# Recognition of a Myb-type domain by a designed minibinder

The surface covered by the binder was largely helical, with a patch of nonpolar and aromatic side chains bordered by lysines, arginines and asparagines. It belonged to the HTH myb-type domain-containing protein of Glomus cerebriforme. All structures and binding effects described here were computed, and none was measured.

Target sequence: MPRTGIVRSRTRFNENTDNIIINCMASMGHRDDCFARIARIIPPYNARQIASRWRNKLDPQISPEPLTMQEKIFINNKIRGYEMVGEKILWREIIRDLETTFGKRHTDNRLRNYWYSPYSALINHAINQSNGTDQSNGAPAVSPINPVEPEFIPNFINCSFKMNPIF

Starting binder, 74 residues: SKTREEKLKEFEELNAKYTKEWEKKKPELEAQAEEALESEEEDDDGYPEIDDEEYEEWEGDFEEIFEIYLENNQ

The binder's first helix lay against target Pro118, Leu122 and His125, and its second against target Met69, Tyr119 and Ala126, with an acidic loop between the two helices. Each variant was built on the best design so far, called the parent, and compared with it.

## Leu14 to Pro

Our model estimated that swapping Leu14 to Pro diminished binding. Both side chains rested on target His125, but binder Tyr69 lost its own contact with that histidine. Proline cannot donate a backbone hydrogen bond and may have distorted the first helix. Leucine was retained.

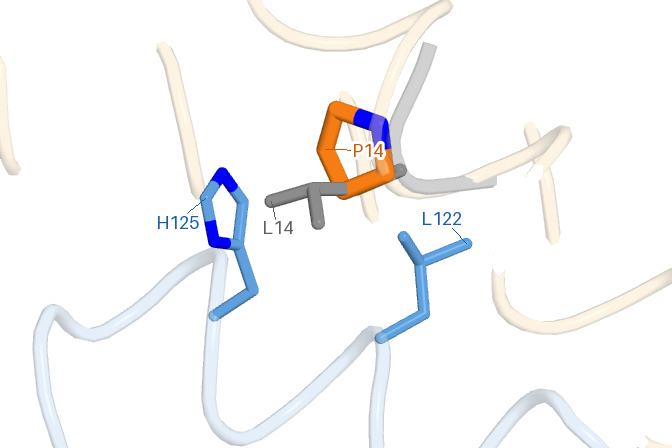
Leu14 to Pro beside target Leu122 and His125, with the old side chain gray, the new one orange and target residues blue. Here and below, any dashes link polar atoms that lie close in one sampled model; the text goes by what most predictions agree on, which may be fewer bonds.

## Glu57 to Ser and Asn73 to Pro

Glu57 to Ser with Asn73 to Pro was flagged as probably neutral for affinity. In the second helix, either residue at 57 only grazed target Pro66. Near the binder's end, Asn73 had rested on target Gln129, whereas proline brushed Ser130. The binder shifted, losing its Phe62 contact with target Leu122 and its Glu49 salt bridge to target Arg53. Neither swap was kept.

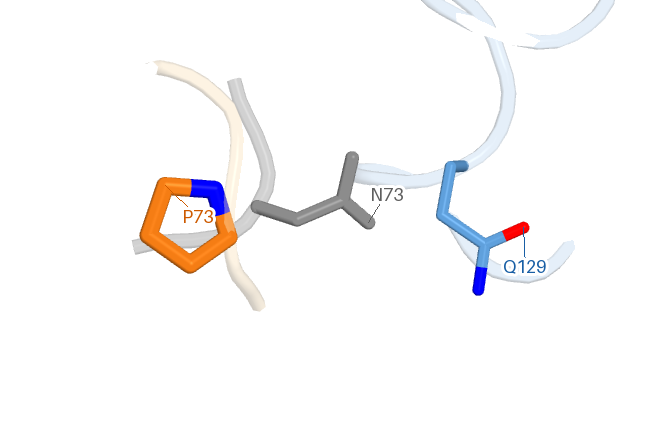
Asn73 to Pro, with target Gln129.

## Phe11 to Thr, Glu34 to Trp and Tyr47 to Asp

Following Phe11 to Thr, Glu34 to Trp and Tyr47 to Asp, predicted binding was reduced, and no reliable bound arrangement emerged. From the first helix, Phe11 had covered target Leu122, His125 and Ala126, and Glu34 had met target Arg10. Tyr47, in the loop, had made only glancing contacts. Losing the phenyl ring was a plausible cause, but the three rejected swaps could not be separated.

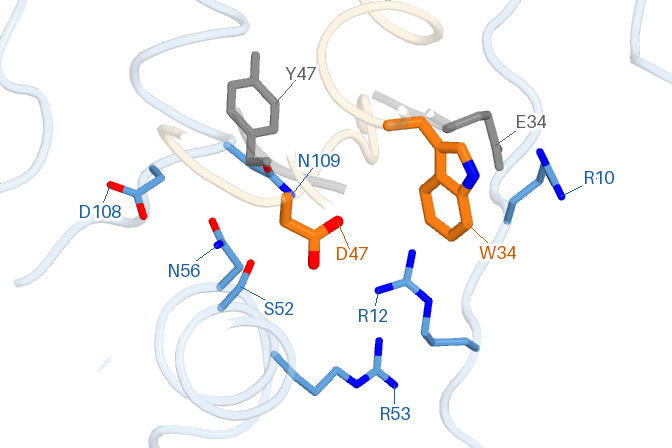
Tyr47 to Asp and Glu34 to Trp, with target Arg10, Arg12, Arg53, Asn56, Asp108 and Asn109 among the residues drawn.

## Phe11 to Tyr and Glu64 to Asn

The model estimated that Phe11 to Tyr with Glu64 to Asn weakened binding, leaving the binder's position uncertain. Tyrosine brought a hydroxyl to a ring that had lain on a largely nonpolar patch. Asparagine shortened a second-helix side chain that had leaned on target Met69. Either could have been costly, and both were discarded.

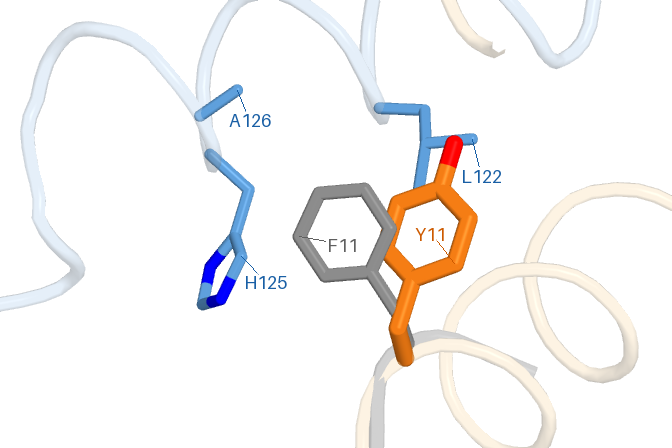
Phe11 to Tyr, laid onto the parent's pose, with target Leu122, His125 and Ala126.

## Glu54 to Ala

Glu54 to Ala registered as having little likely effect on affinity. This second-helix glutamate had formed a salt bridge with target Arg110, whereas alanine sat against target Asn113. The bridge from binder Glu49 to target Arg53 also disappeared. Both ion pairs thus seemed dispensable, perhaps because water competed for them. The parent stood.

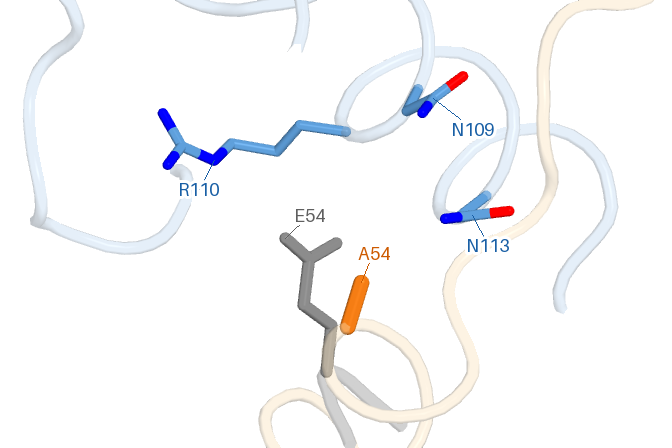
Glu54 to Ala, with target Asn109, Arg110 and Asn113.

## Asp61 to Leu

Following Asp61 to Leu, predicted binding fell sharply, and the binder could not be placed with confidence. From the second helix, the aspartate had paired with target Lys72 and rested on Tyr119. Leucine offered the lysine no countercharge and added bulk, so this site appeared to need a small acidic group. Aspartate stayed.

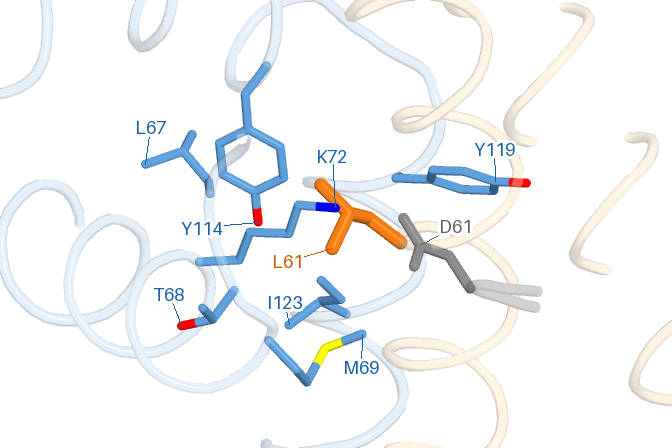
Asp61 to Leu, laid onto the parent's pose, with target Met69, Lys72, Tyr119 and their neighbors.

## Glu64 to Gln and Glu71 to Asp

By the model's estimate, Glu64 to Gln with Glu71 to Asp left binding about the same. The binder moved and lost its bridge to target Arg53, but glutamine still lay on target Met69, suggesting that this contact needed no charge. Position 71, further along the helix, had no lasting partner in either form. The pair was set aside.

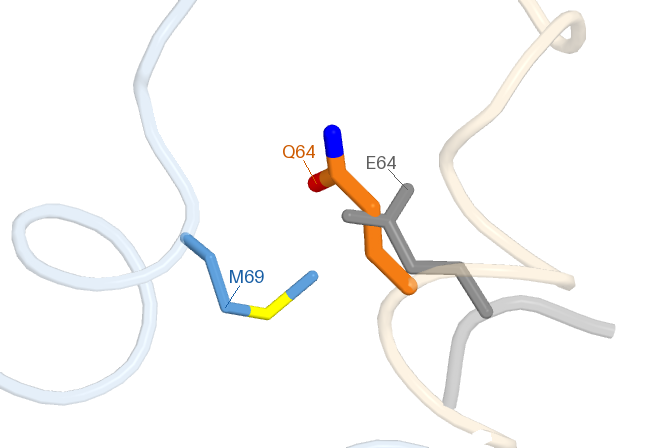
Glu64 to Gln, with target Met69.

## Asn73 to Gln

Asn73 to Gln was marked as unlikely to alter affinity much. The longer amide merely skimmed target Gln129 and Asn131, where asparagine had pressed against Gln129. In the shifted complex, binder Glu54 gained a hydrogen bond to target Asn113. The binder's tip appeared tolerant, and the parent was unchanged.

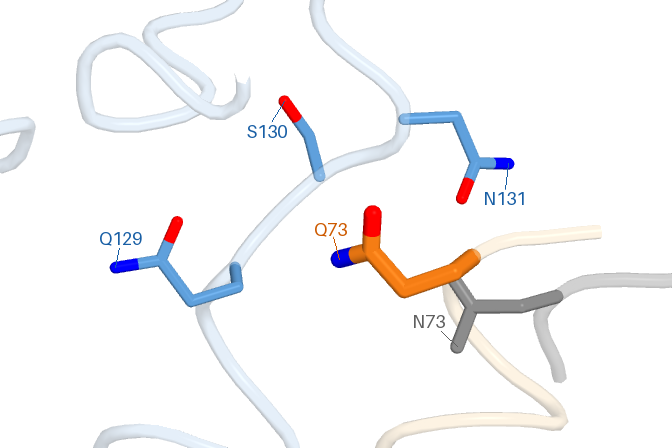
Asn73 to Gln, with target Gln129, Ser130 and Asn131.

## Glu40 to Ser

After Glu40 to Ser, computed binding was essentially unaltered. This loop glutamate had only brushed target Asn46, and serine found no regular partner, so there was apparently little to lose. The binder shifted and the bridge to target Arg53 broke again. Serine was not adopted.

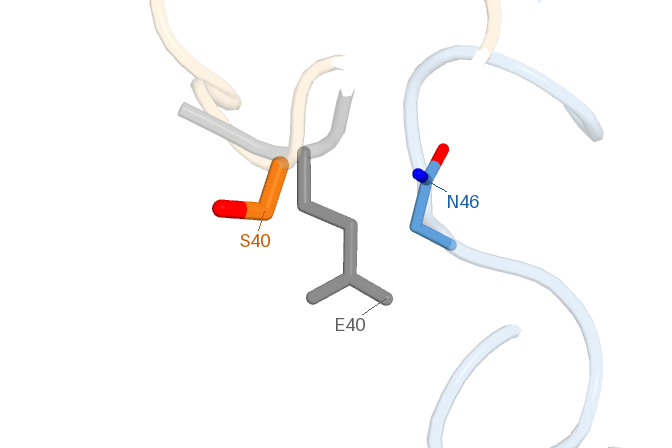
Glu40 to Ser, with target Asn46.

## Glu57 to Trp

Our model estimated that Glu57 to Trp made no real difference to binding. The glutamate's faint contact with target Pro66 vanished as the binder moved, and the indole settled on nothing. A large ring presumably helps only when it has a surface to cover. Glutamate remained.

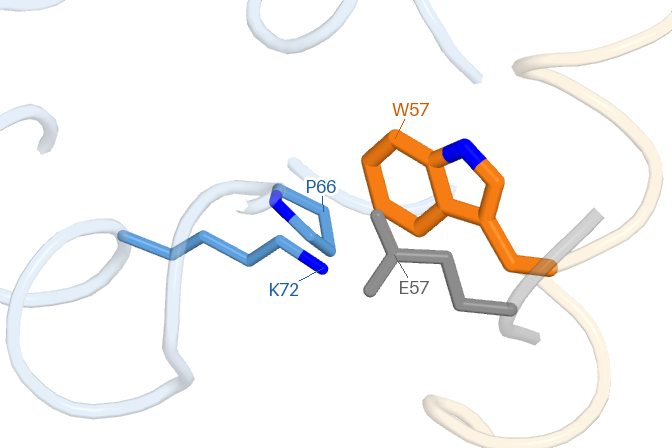
Glu57 to Trp, with target Pro66 and Lys72.

## Glu40 to Ile

Glu40 to Ile was flagged for a possible loss of affinity and was dropped. Isoleucine grazed target Asn46 as glutamate had. The binder shifted and the bridge to target Arg53 was lost, but serine had done the same without penalty, so the contacts did not explain the result. A branched, nonpolar residue may have suited this acidic loop poorly.

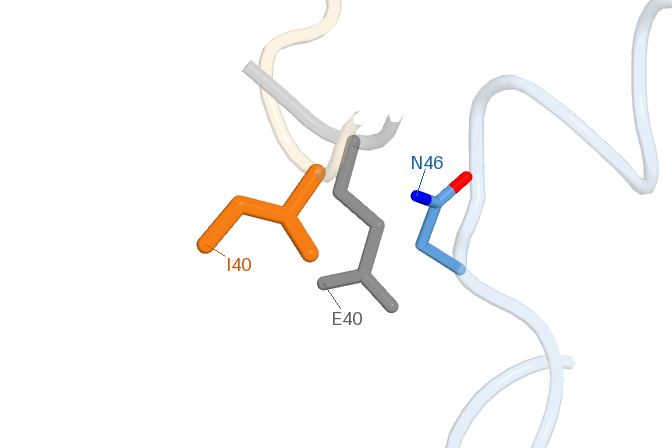
Glu40 to Ile, with target Asn46.

## Asn72 to Leu

Following Asn72 to Leu, modelled binding was greatly reduced, with no dependable placement of the binder. At the end of the second helix, the asparagine side chain had hydrogen-bonded to the backbone of target Ala126, while its own backbone bonded to target Gln129. Leucine is similar in size but lacks the amide, which probably fastened this end of the helix. Asparagine was kept.

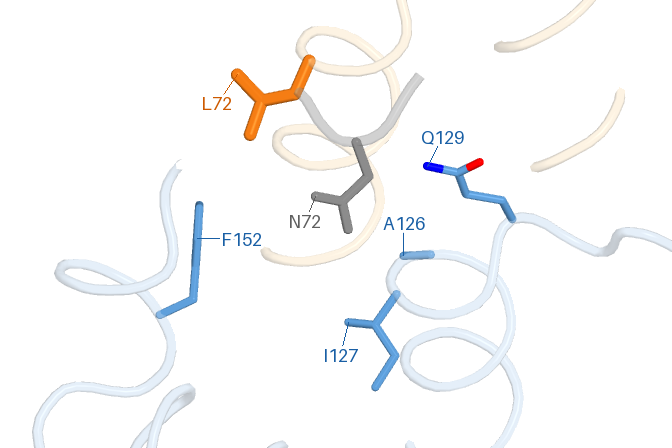
Asn72 to Leu, laid onto the parent's pose, with target Ala126, Ile127, Gln129 and Phe152.

## Glu54 to Gln, Trp58 to Gln and Glu59 to Ala

The model estimated that Glu54 to Gln, Trp58 to Gln and Glu59 to Ala together boosted binding. Gln54 traded the salt bridge with target Arg110 for hydrogen bonds to that residue's backbone and to target Asn113. Trp58 had lain on target Pro118 and Tyr119, with a backbone hydrogen bond to the latter, whereas Gln58 met Tyr114 and Tyr119. Position 59 still only skimmed target Tyr119.

The binder shifted, giving up the bridge to target Arg53. Amides, which both donate and accept hydrogen bonds, may have seated the second helix better, although no single swap could be credited. This variant became the parent.

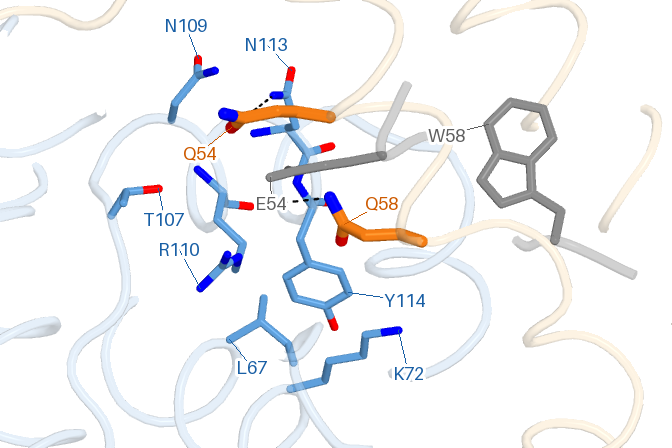
Trp58 to Gln and Glu54 to Gln, with the old binder laid onto the new pose, near target Asn109, Arg110, Asn113 and Tyr114.

## Glu63 to Pro

Glu63 to Pro was flagged for a possible gain in affinity and was carried forward. Neither residue held a contact with the target, but the complex rearranged. Binder Glu57 settled on target Pro66, binder Ala59 settled on target Tyr119, and the backbone of binder Gly46 bonded to target Arg112. Proline usually disrupts a helix, yet here it may have bent the second helix toward a closer fit.

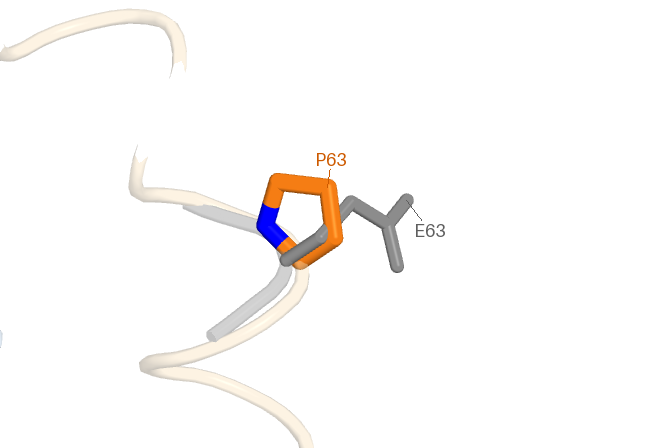
Glu63 to Pro, with no target residue near enough to draw.

## Ala31 to Trp

Following Ala31 to Trp, predicted binding was much as before. This first-helix alanine had grazed target Ile6, and tryptophan reached target Met1. Binder Glu34 gained a contact with target Arg8, and binder Tyr55 gained hydrogen bonds to target Asn113. However, binder Tyr55 and Ile65 left target Tyr119, and binder Trp22 left target Ser117. Gains and losses seemed to cancel, and alanine stayed.

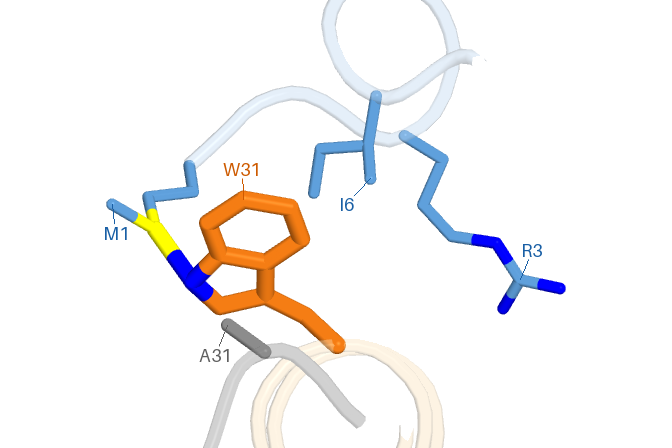
Ala31 to Trp, with target Met1, Arg3 and Ile6.

## Glu34 to Gly, Glu42 to Arg and Asp51 to Ala

Our model estimated that Glu34 to Gly, Glu42 to Arg and Asp51 to Ala diminished binding. Position 34 lost its contact with target Ile6. In the loop, previously unengaged position 42 now brushed target Arg48, a like charge, and position 51 lost its backbone hydrogen bond to target Asn113. As the binder moved, backbone bonds from its Ala36 to target Arg48 and its Glu49 to target Asn109 also broke. A loosened loop was a plausible explanation, with the responsible swap unknown. All three were rejected.

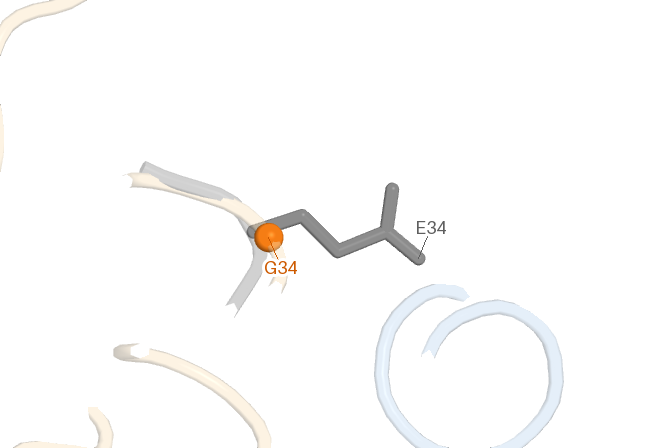
Glu34 to Gly, with the old binder laid onto the new pose and no target residue in range.

## Glu49 to Ile and Asp52 to Glu

Glu49 to Ile with Asp52 to Glu was marked as a possible affinity gain, and both were adopted. The loop's Ile49 preserved the backbone hydrogen bonds that glutamate had made to target Asn109 and Asn113. Position 52, in the second helix, remained without a stable partner, and binder Gly46 lost its bond to target Arg112. These contacts did not account for the improvement, though isoleucine may have stiffened the loop, or glutamate favored the helix.

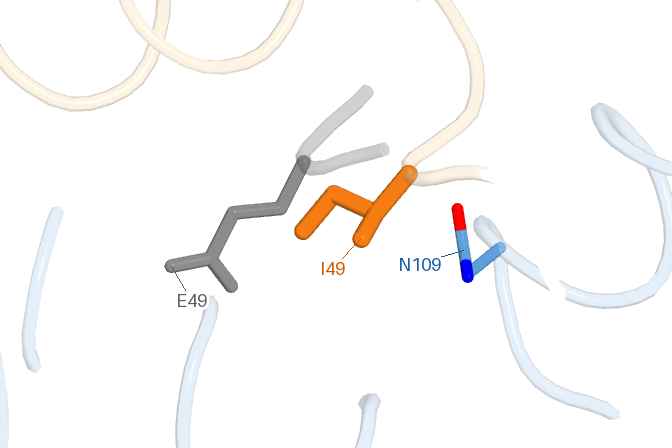
Glu49 to Ile, with target Asn109.

## What the target wants from a binder

The best design carried Ile49, Glu52, Gln54, Gln58, Ala59 and Pro63. It was predicted to bind far better than the starting design, through a confidently modelled interface.

Final binder: SKTREEKLKEFEELNAKYTKEWEKKKPELEAQAEEALESEEEDDDGYPIIDEEQYEEQAGDFPEIFEIYLENNQ

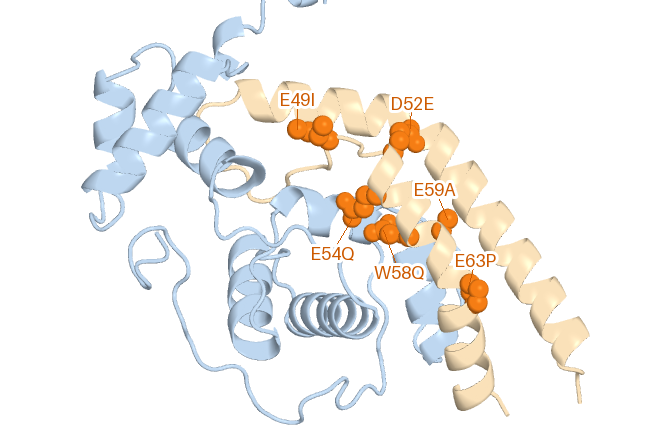
The final complex, with the target pale blue, the binder pale orange and side chains that differ from the start as orange spheres.

The predictions favored nonpolar and aromatic cover over the target's central patch. Binder Phe11, Leu14, Tyr18, Phe62 and Ile65 surrounded target Leu122, binder Trp22 and Tyr55 met target Pro118, and binder Ile65 and Ile68 lay on target Met69. Most of these were never varied, so their importance was inferred from contacts.

Around that patch, the predictions favored specific polar partners: binder Asp61 for target Lys72, and binder Asn72 for the backbone of target Ala126. Glutamines at binder positions 54 and 58 were favored as part of a group, and proline at 63 on its own. The binder's loop engaged target Arg48, Asn109 and Asn113 through backbone hydrogen bonds.

The computed results argued most strongly against leucine at binder position 61 or 72. They also disfavored proline at 14, isoleucine at 40, and the combinations that replaced Phe11 or loosened the loop. Tryptophan at 31 or 57 brought no predicted benefit, and the salt bridges to target Arg53 and Arg110 did not appear worth protecting.